# Designing an antibody Fv against toxin RelE

The target is toxin RelE from Alphaproteobacteria: MKLVGLEIIEEAQKSHAGAAKRLSAWKAEVASKTTVWKSFQDIRNRYPKTDKVDERYVFDIGGNRYRLIVKVNFVAGIVAVRWFGTHAEYSKIKVAEV

The starting Fv, with heavy and light chains each numbered sequentially: VH: QVQLQESGAELVRPGASVKLSCKASGYTHTYQVMNWVKQRPGQGLEWIGNIYPYFGRANYNQKFKDKATLTVDKSSNTAYIQLSSPTSEDSAVYYCTRTEDYKSYWGQGTTLTVSA VL: DIQLTQSPALMSASPGEKVTMTCSASSSVLNVYWYQQKPRSSPKPWIYLANNLYSGVPARFSGSGSGTSYSLTISSMEAEDAATYYCQQRDTYPPTFGGGTKLELK

Modelled complex:
């Protein structure tokens, strides 16, 4: 997939050292030319805990410690990073607004 | 459409601190970063740093770490750059820029002139 | 830091000529973004994700490349294309710009 919004990943890695390696692995996999997602089911096949909420896709990072929110354009093959935070911070936001 | 409106041109003397502003309007997410870019006359573009409004954290190019201070006022949707102890080398156009997904938006630029 | 090297720094082209300029990265990047800048104007977003044109960019422009090697091509030079072109990466902090390619009408 074409991956954008990487400044949010960079900020997340600096502010949350416990997520840094997992975010690097997630970034490398999603940006790989061999990663081709055509539907939400393709995402869940690789990341089974991923939820769809209000046209956003919410990834579980670090065994429920963190959430990563993206938008996906399946036709254009683009994944846009929108938000990262702890589970507690995620409980306080409106996913549709990110 | 995101619109970025920067403050007007500034003429300052060396050593007089200056603060430039960038107000975002239209569709704006407090969770997206605001970047600042410097361009000296006839020269290329330099990334100064950014600020992530949600965390209130700024990231700086090492070259500008002791020169620039980035802040944000979330209630007015306005980002600021403060330049400490300006010299003639700080005379430049300062752009604020914002990325929404894969597209970027640029302010019109603020010309800062530091005259001895 | 990832250094972007643009080549050539200065070039001229006559109307109708094909123009190609390059942006080389010191290490692999996921994407390059291109900007057009004319005198007394802000940089205008021109190409995103290496090969996608912004709205209003003429179809004679194209972008290509991956990894460390990227290019911008104008299939047939027009007078309005005379400008300075910058490439940018923002996948790795700090975001960096190339030094620019100044394209002049000959």
């Amino acid at each position: 997939m074409k991956l954008v919004g990487l400044e949010i990943i960079e900020e997340a890695q600096k502010s949350h050292a416990g997520a840094a390696k997992r975010l690097s692995a997630w970034k490398a996999e999603v940006a790989s030319k061999t990663t081709v997602w055509k539907s939400f089911q393709d995402i869940r096949n690789r990341y089974p805990k991923t939820d769809k909420v209000d046209e956003r896709y919410v990834f579980d990072i670090g065994g429920n410690r963190y959430r990563l929110i993206v938008k996906v354009n399946f036709v254009a093959g683009i994944v846009a990073v929108r938000w990262f935070g702890t589970h507690a911070e995620y409980s306080k936001i409106k996913v549709a607004e990110v | 459409q995101v619109q970025l409106q920067e403050s007007g041109a500034e003429l300052v003397r060396p050593g007089a601190s200056v603060k430039l502003s960038c107000k975002a309007s239209g569709y704006t997410h407090t969770y997206q970063v605001m970047n600042w870019v410097k361009q000296r006359p006839g020269q290329g573009l330099e990334w100064i740093g950014n600020i992530y409004p949600y965390f209130g954290r700024a990231n700086y190019n090492q070259k500008f770490k002791d020169k620039a201070t980035l802040t944000v006022d979330k209630s007015s949707n306005t980002a600021y750059i403060q330049l400490s102890s300006p010299t003639s080398e700080d005379s430049a156009v300062y752009y604020c820029t914002r990325t929404e997904d894969y597209k970027s938006y640029w302010g019109q630029g603020t010309t800062l002139t530091v005259s001895a | 830091d990832i250094q972007l090297t643009q080549s050539p720094a200065l070039m001229s082209a006559s109307p109708g000529e094909k123009v190609t300029m390059t942006c080389s990265a010191s290490s692999s990047v996921l994407n390059v973004y291109w900007y057009q800048q004319k005198p007394r104007s802000s940089p205008k977003p021109w190409i995103y994700l290496a090969n996608n044109l912004y709205s209003g960019v003429p179809a004679r422009f194209s972008g290509s490349g991956s990894g460390t090697s990227y290019s911008l091509t104008i299939s047939s030079m027009e007078a309005e294309d005379a400008a300075t072109y910058y490439c940018q990466q923002r996948d790795t902090y700090p975001p960096t710009f190339g030094g620019g390619t100044k394209l002049e009408l000959k």

All structures and outcomes here are computed predictions about the binding interface, not measurements.

## CDR-H1 and CDR-H2

Any predicted binding penalty from heavy Q32R? None; it's a bonus, and this variant becomes the running best. In CDR-H1, Q32 hydrogen-bonds to the backbone of target R82, whereas arginine lies against that residue, positive charge beside positive charge. Heavy D101 also loses its salt bridge to target K71. These contacts do not explain the gain.

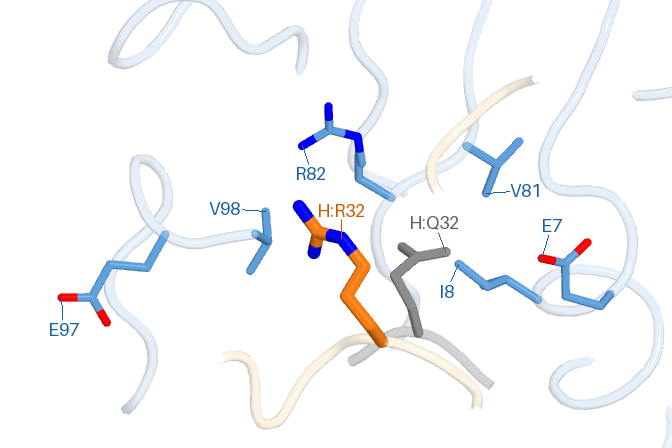
Heavy Q32R near target V81 and R82, with the old side chain gray, the new one orange and target residues blue. These views use one predicted model apiece and draw its polar contacts as dashes; the discussion ignores those that don't recur across predictions.

With heavy Y31L/Y52W, is the binder predicted to become less sticky? Yes, less sticky. Y31 spans target W83, I93, E97 and V98, while leucine reaches only V98. In CDR-H2, tryptophan keeps target I8 but trades E11 for E7. The D101 bridge to target K71 returns, but apparently cannot offset the changed packing.

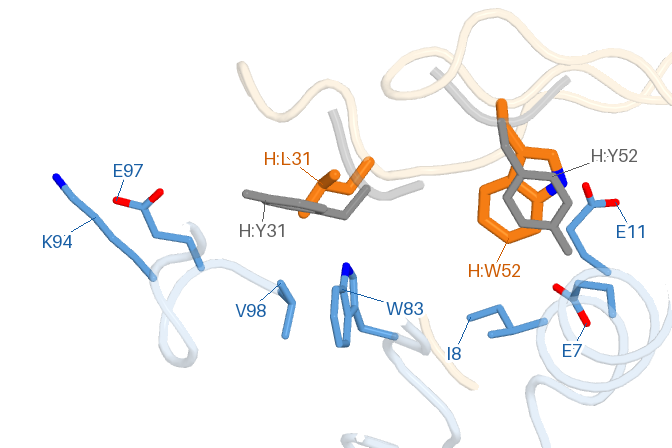
Heavy Y31L/Y52W with target E7, I8, E11, W83 and V98.

Say we engineer heavy Y31W/R57H/N59K into the binder. Gain, loss, or no real change in predicted binding? A large loss, with no reliable pose to inspect. In the running best, R57 forms a salt bridge with target E11 and N59 hydrogen-bonds to it. Mostly uncharged histidine would replace that bridge poorly, though any of the three replacements could be responsible.

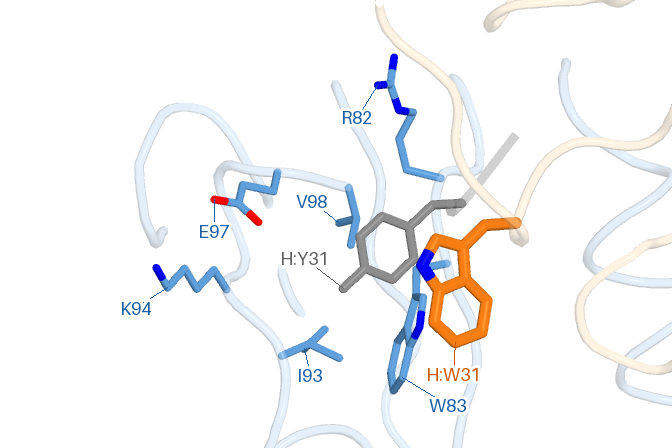
Heavy Y31W with target W83, I93, E97 and V98.

## CDR-H3 and the surrounding loops

Relative to the running best, would heavy D101K with light L49A/N52I be expected to raise or lower binding? Lower it, most likely. D101, in CDR-H3, pairs with target R82; lysine gives that up and sits near positive target K71. In CDR-L2, alanine exchanges leucine's packing against target K2, V4 and I78 for a backbone hydrogen bond to K2, while I52 picks up I78. The binder shifts, and heavy Y31 and Y54 leave target W83. Charge reversal is a plausible contributor.

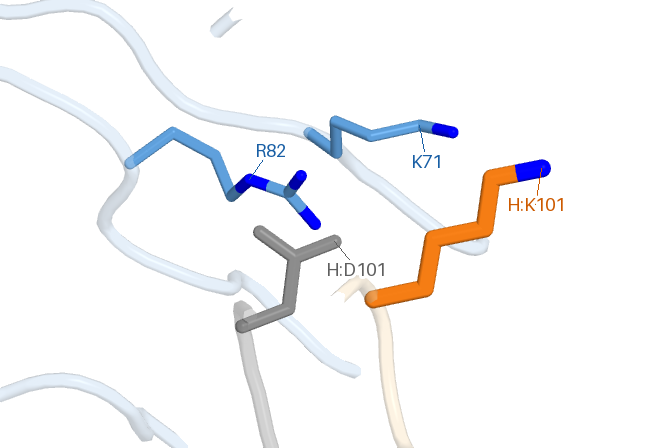
Heavy D101K with target K71 and R82, the old binder laid onto the new pose.

How would heavy Y31R/Y54Q/R57L change the modelled engagement with the target? It weakens engagement greatly, leaving no trustworthy pose. Both tyrosines rest against target W83 and I93, and R57 supplies the salt bridge to target E11. Putting polar groups on a greasy patch and a greasy group beside a charge probably suits neither site.

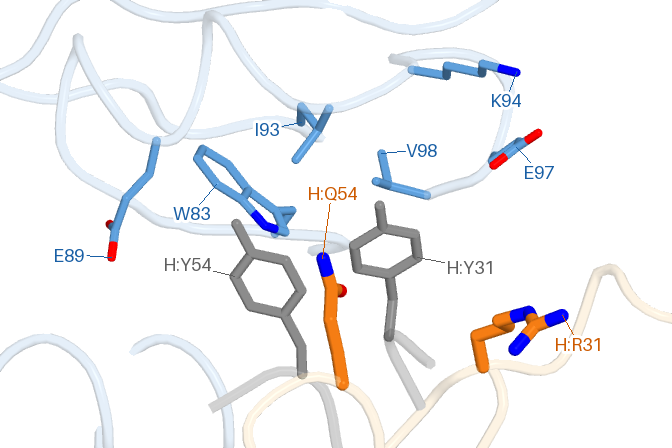
Heavy Y31R/Y54Q with target W83 and I93, the variant laid onto the earlier design's pose.

Would heavy Y31Q/Y54G/T99K hurt the binder's predicted grip? Yes, severely, and the model cannot place the binder with confidence. Both rings over target W83 and I93 disappear again. T99, in CDR-H3, only grazes target E7; lysine could in principle pair with that acid, but the combination shows no benefit.

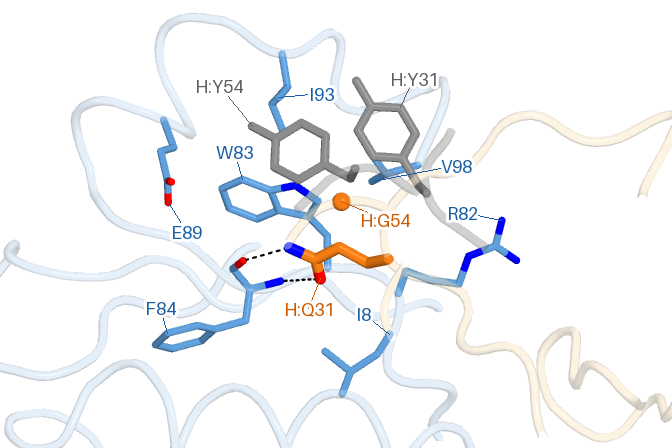
Heavy Y31Q/Y54G with target W83, F84 and I93.

Any computed binding penalty from heavy D101Y alone? Yes, a penalty. Tyrosine keeps contact with target A80 and adds K71, but cannot form aspartate's salt bridge to R82. Heavy R32 gains a hydrogen bond to the backbone of target V98 yet nears positive R56, and heavy Y54 leaves target W83. Together with the lysine variant, this suggests that position 101 needs its negative charge.

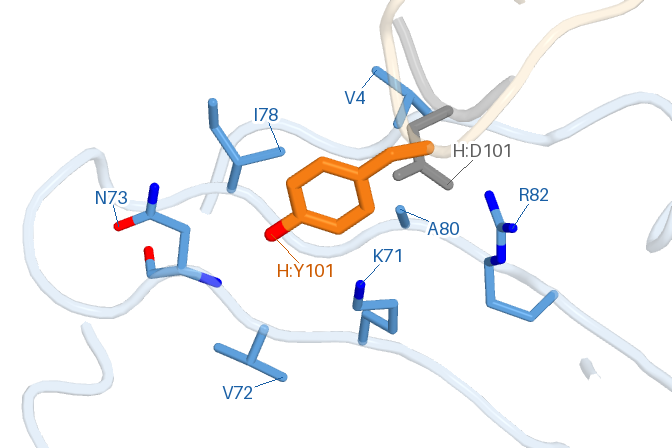
Heavy D101Y with target K71, A80 and R82.

With heavy R32P and light L49G, should we expect a less sticky binder? Yes, far less sticky, with no dependable pose. Proline removes arginine's contact with target R82 and constrains the loop backbone. Glycine removes the leucine covering target K2, V4 and I78 on the strands. Either could be costly.

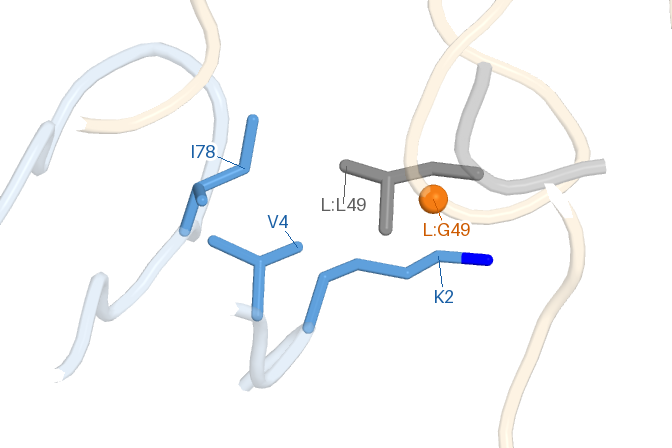
Light L49G with target K2, V4 and I78.

Suppose we build in heavy V33N/Y52A and light L30R. Does predicted binding gain, lose or hold? It loses heavily, and the pose is too uncertain to read. In the running best, V33 touches target E7, Y52 covers target I8 and E11, and L30, in CDR-L1, meets target A31. All of this packing against helices changes at once, so no single cause emerges.

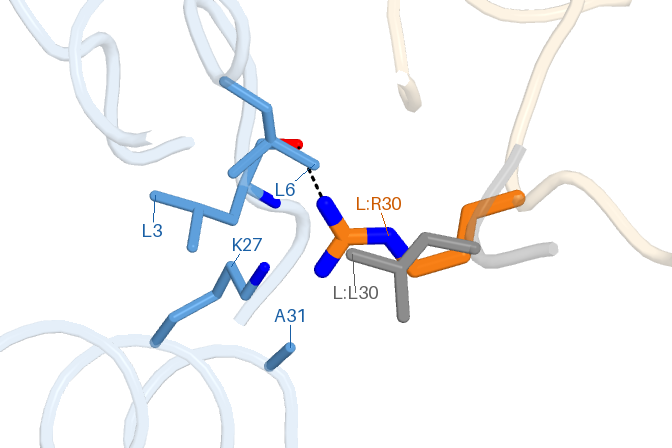
Light L30R with target L6, K27 and A31.

## CDR-L3 and its heavy-chain partners

Would heavy Y31Q with light D91L/Y93T be expected to raise or lower binding against the running best? Lower it, most likely. Q31 keeps target W83 and hydrogen-bonds to the F84 backbone, but gives up I93, E97 and V98; heavy Y54 also leaves W83. In CDR-L3, L91 only brushes target L6 and E10, where aspartate sits against L6. T93 replaces ring packing on target E7 and E10 with a hydrogen bond to E10. The new bonds apparently do not cover the losses.

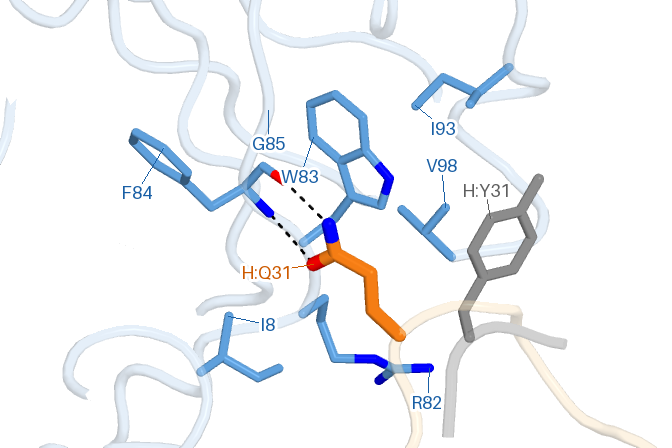
Heavy Y31Q with target W83, F84, I93 and V98.

How would light D91E/Y93T change predicted engagement? It strengthens engagement, and both replacements carry forward. E91 preserves the negative charge and the contact with target L6. T93 again hydrogen-bonds to target E10, and heavy R57 gains a hydrogen bond to target S15. Since T93 appears in both variants, the previous loss more likely involves light L91, heavy Q31 or their combination.

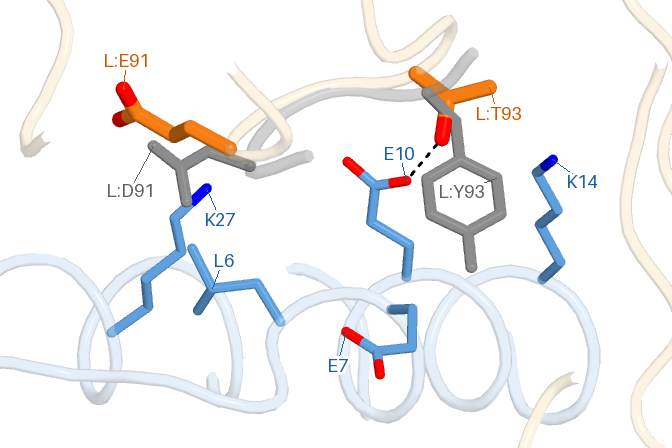
Light D91E/Y93T with target L6, E7, E10, K14 and K27.

## The loops facing the target's helix and strands

Would heavy F55Q with light N51D hurt the modelled grip? Yes, it would weaken binding. F55, in CDR-H2, lies across target E11, S15 and H16, whereas glutamine merely skims W83. In CDR-L2, the faint contact of N51 with target K2 fades with aspartate, despite the opposite charges. The binder shifts, pulling heavy Y31 and Y54 off target W83. The phenylalanine may help seat the binder on the helix.

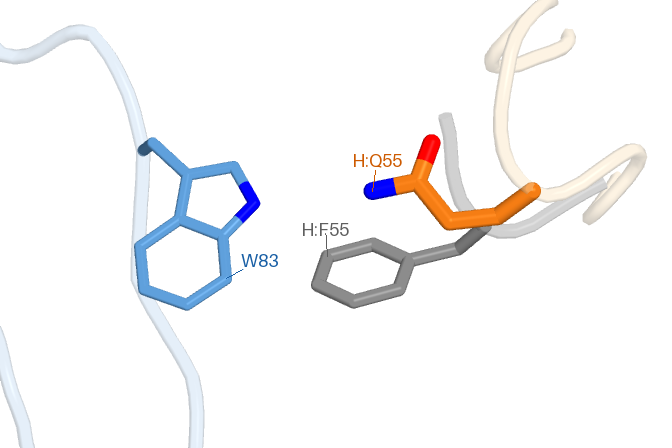
Heavy F55Q with target W83, the old binder laid onto the new pose.

Is there a predicted penalty from heavy R32Q/Y52N? Yes, a penalty. Glutamine recovers its hydrogen bond to the backbone of target R82, but N52 has no lasting contact where tyrosine meets target E11. The pose moves: heavy H29 gains hydrogen bonds to target R82 and E97, while heavy V33, Y54 and F55 lose packing. The result fits the earlier preference for R32, though N52 may contribute.

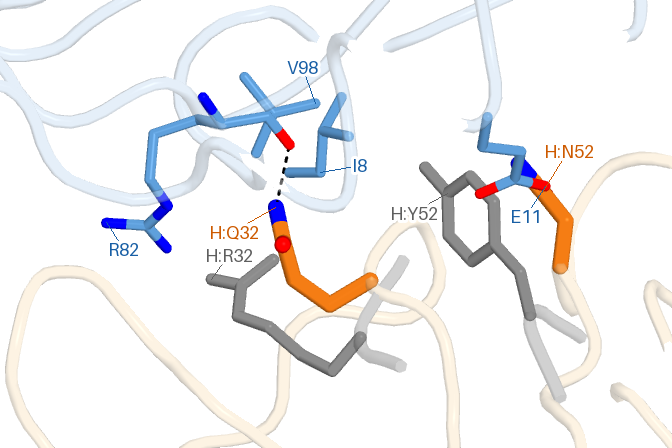
Heavy R32Q/Y52N with target I8, E11 and R82.

With heavy Y52L/Y54L and light P95Y, does the model make the binder less sticky? No, stickier, and this becomes the running best. The leucines keep the tyrosines' contacts, L52 with target E11 and L54 with target W83, so rings seem unnecessary there. In CDR-L3, P95 has no stable contact, while tyrosine reaches target E7 and hydrogen-bonds to E10. Heavy H29 gains target E97 and heavy F55 gains I8, though heavy Y102 loses V4. The new tyrosine may drive the gain, but it is not tested alone.

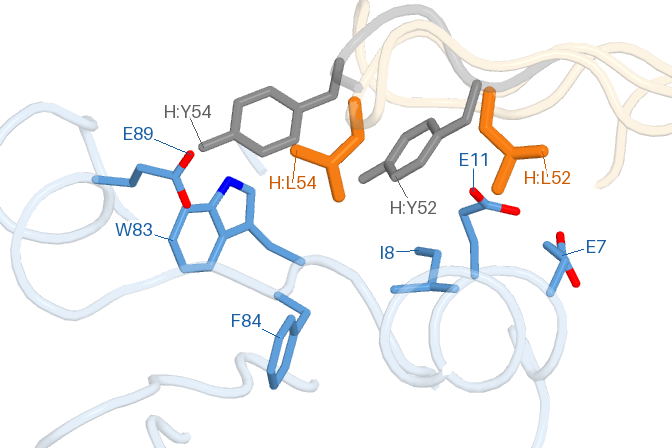
Heavy Y52L/Y54L with target E7, I8, E11 and W83.

Say we introduce heavy H29N/Y31Q/V33G. Gain, loss, or no real change in computed binding? Gain, and all three stay. Position 29 moves its hydrogen bond from the backbone of target E97 to that of R82. Q31 keeps target W83, trades V98 for I8 and bonds to the F84 backbone. G33 swaps valine's packing on target E7 for a backbone hydrogen bond. Heavy R32 leaves target R82 for I8 and the V81 backbone, while heavy L54 loses W83 and heavy F55 loses I8. CDR-H1 now bonds along the strand's edge. Q31 also appears in two weaker variants, so its value probably depends on its neighbours.

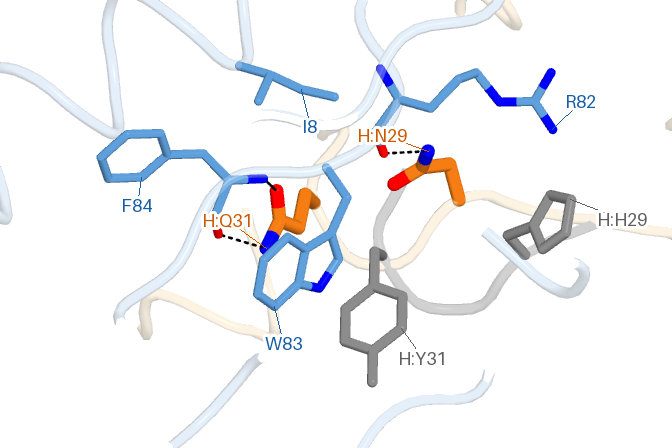
Heavy H29N/Y31Q with target I8, R82, W83 and F84, the old binder laid onto the new pose.

## The interface as a whole

This variant is the overall best, with a confident pose and far better predicted binding than the start: VH: QVQLQESGAELVRPGASVKLSCKASGYTNTQRGMNWVKQRPGQGLEWIGNILPLFGRANYNQKFKDKATLTVDKSSNTAYIQLSSPTSEDSAVYYCTRTEDYKSYWGQGTTLTVSA VL: DIQLTQSPALMSASPGEKVTMTCSASSSVLNVYWYQQKPRSSPKPWIYLANNLYSGVPARFSGSGSGTSYSLTISSMEAEDAATYYCQQRETTPYTFGGGTKLELK

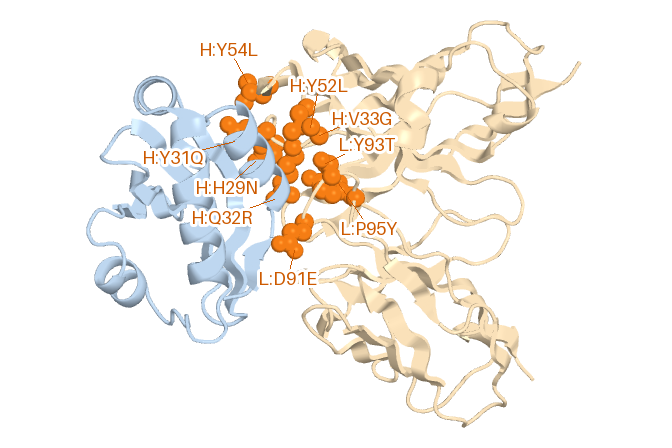
The final complex, target pale blue and binder pale orange, with side chains that differ from the start as orange spheres.

Along the target's V81 to F84 strand, the predictions favor backbone hydrogen bonds from heavy N29, Q31 and R32, alongside a compact G33 that bonds to target E7. They also favor an acid at heavy 101 facing target R82. Among these, only R32 and D101 have support from single replacements.

On the helix, they favor hydrophobic heavy L52 and F55 against target E11, with positive heavy R57 pairing with it. Target E10 suits the hydroxyl-bearing light T93 and Y95. Acidic light E91 touches target L6 and, in the final model, forms a salt bridge with K27, while light L49 covers target V4 and I78.

The predictions discourage removing the charge at heavy 101. Less certainly, since these replacements come in groups, they argue against losing heavy R57 or F55, shrinking light L49, cutting heavy 52 down to alanine or asparagine, placing proline at heavy 32, or making heavy 31 and 54 both polar or tiny.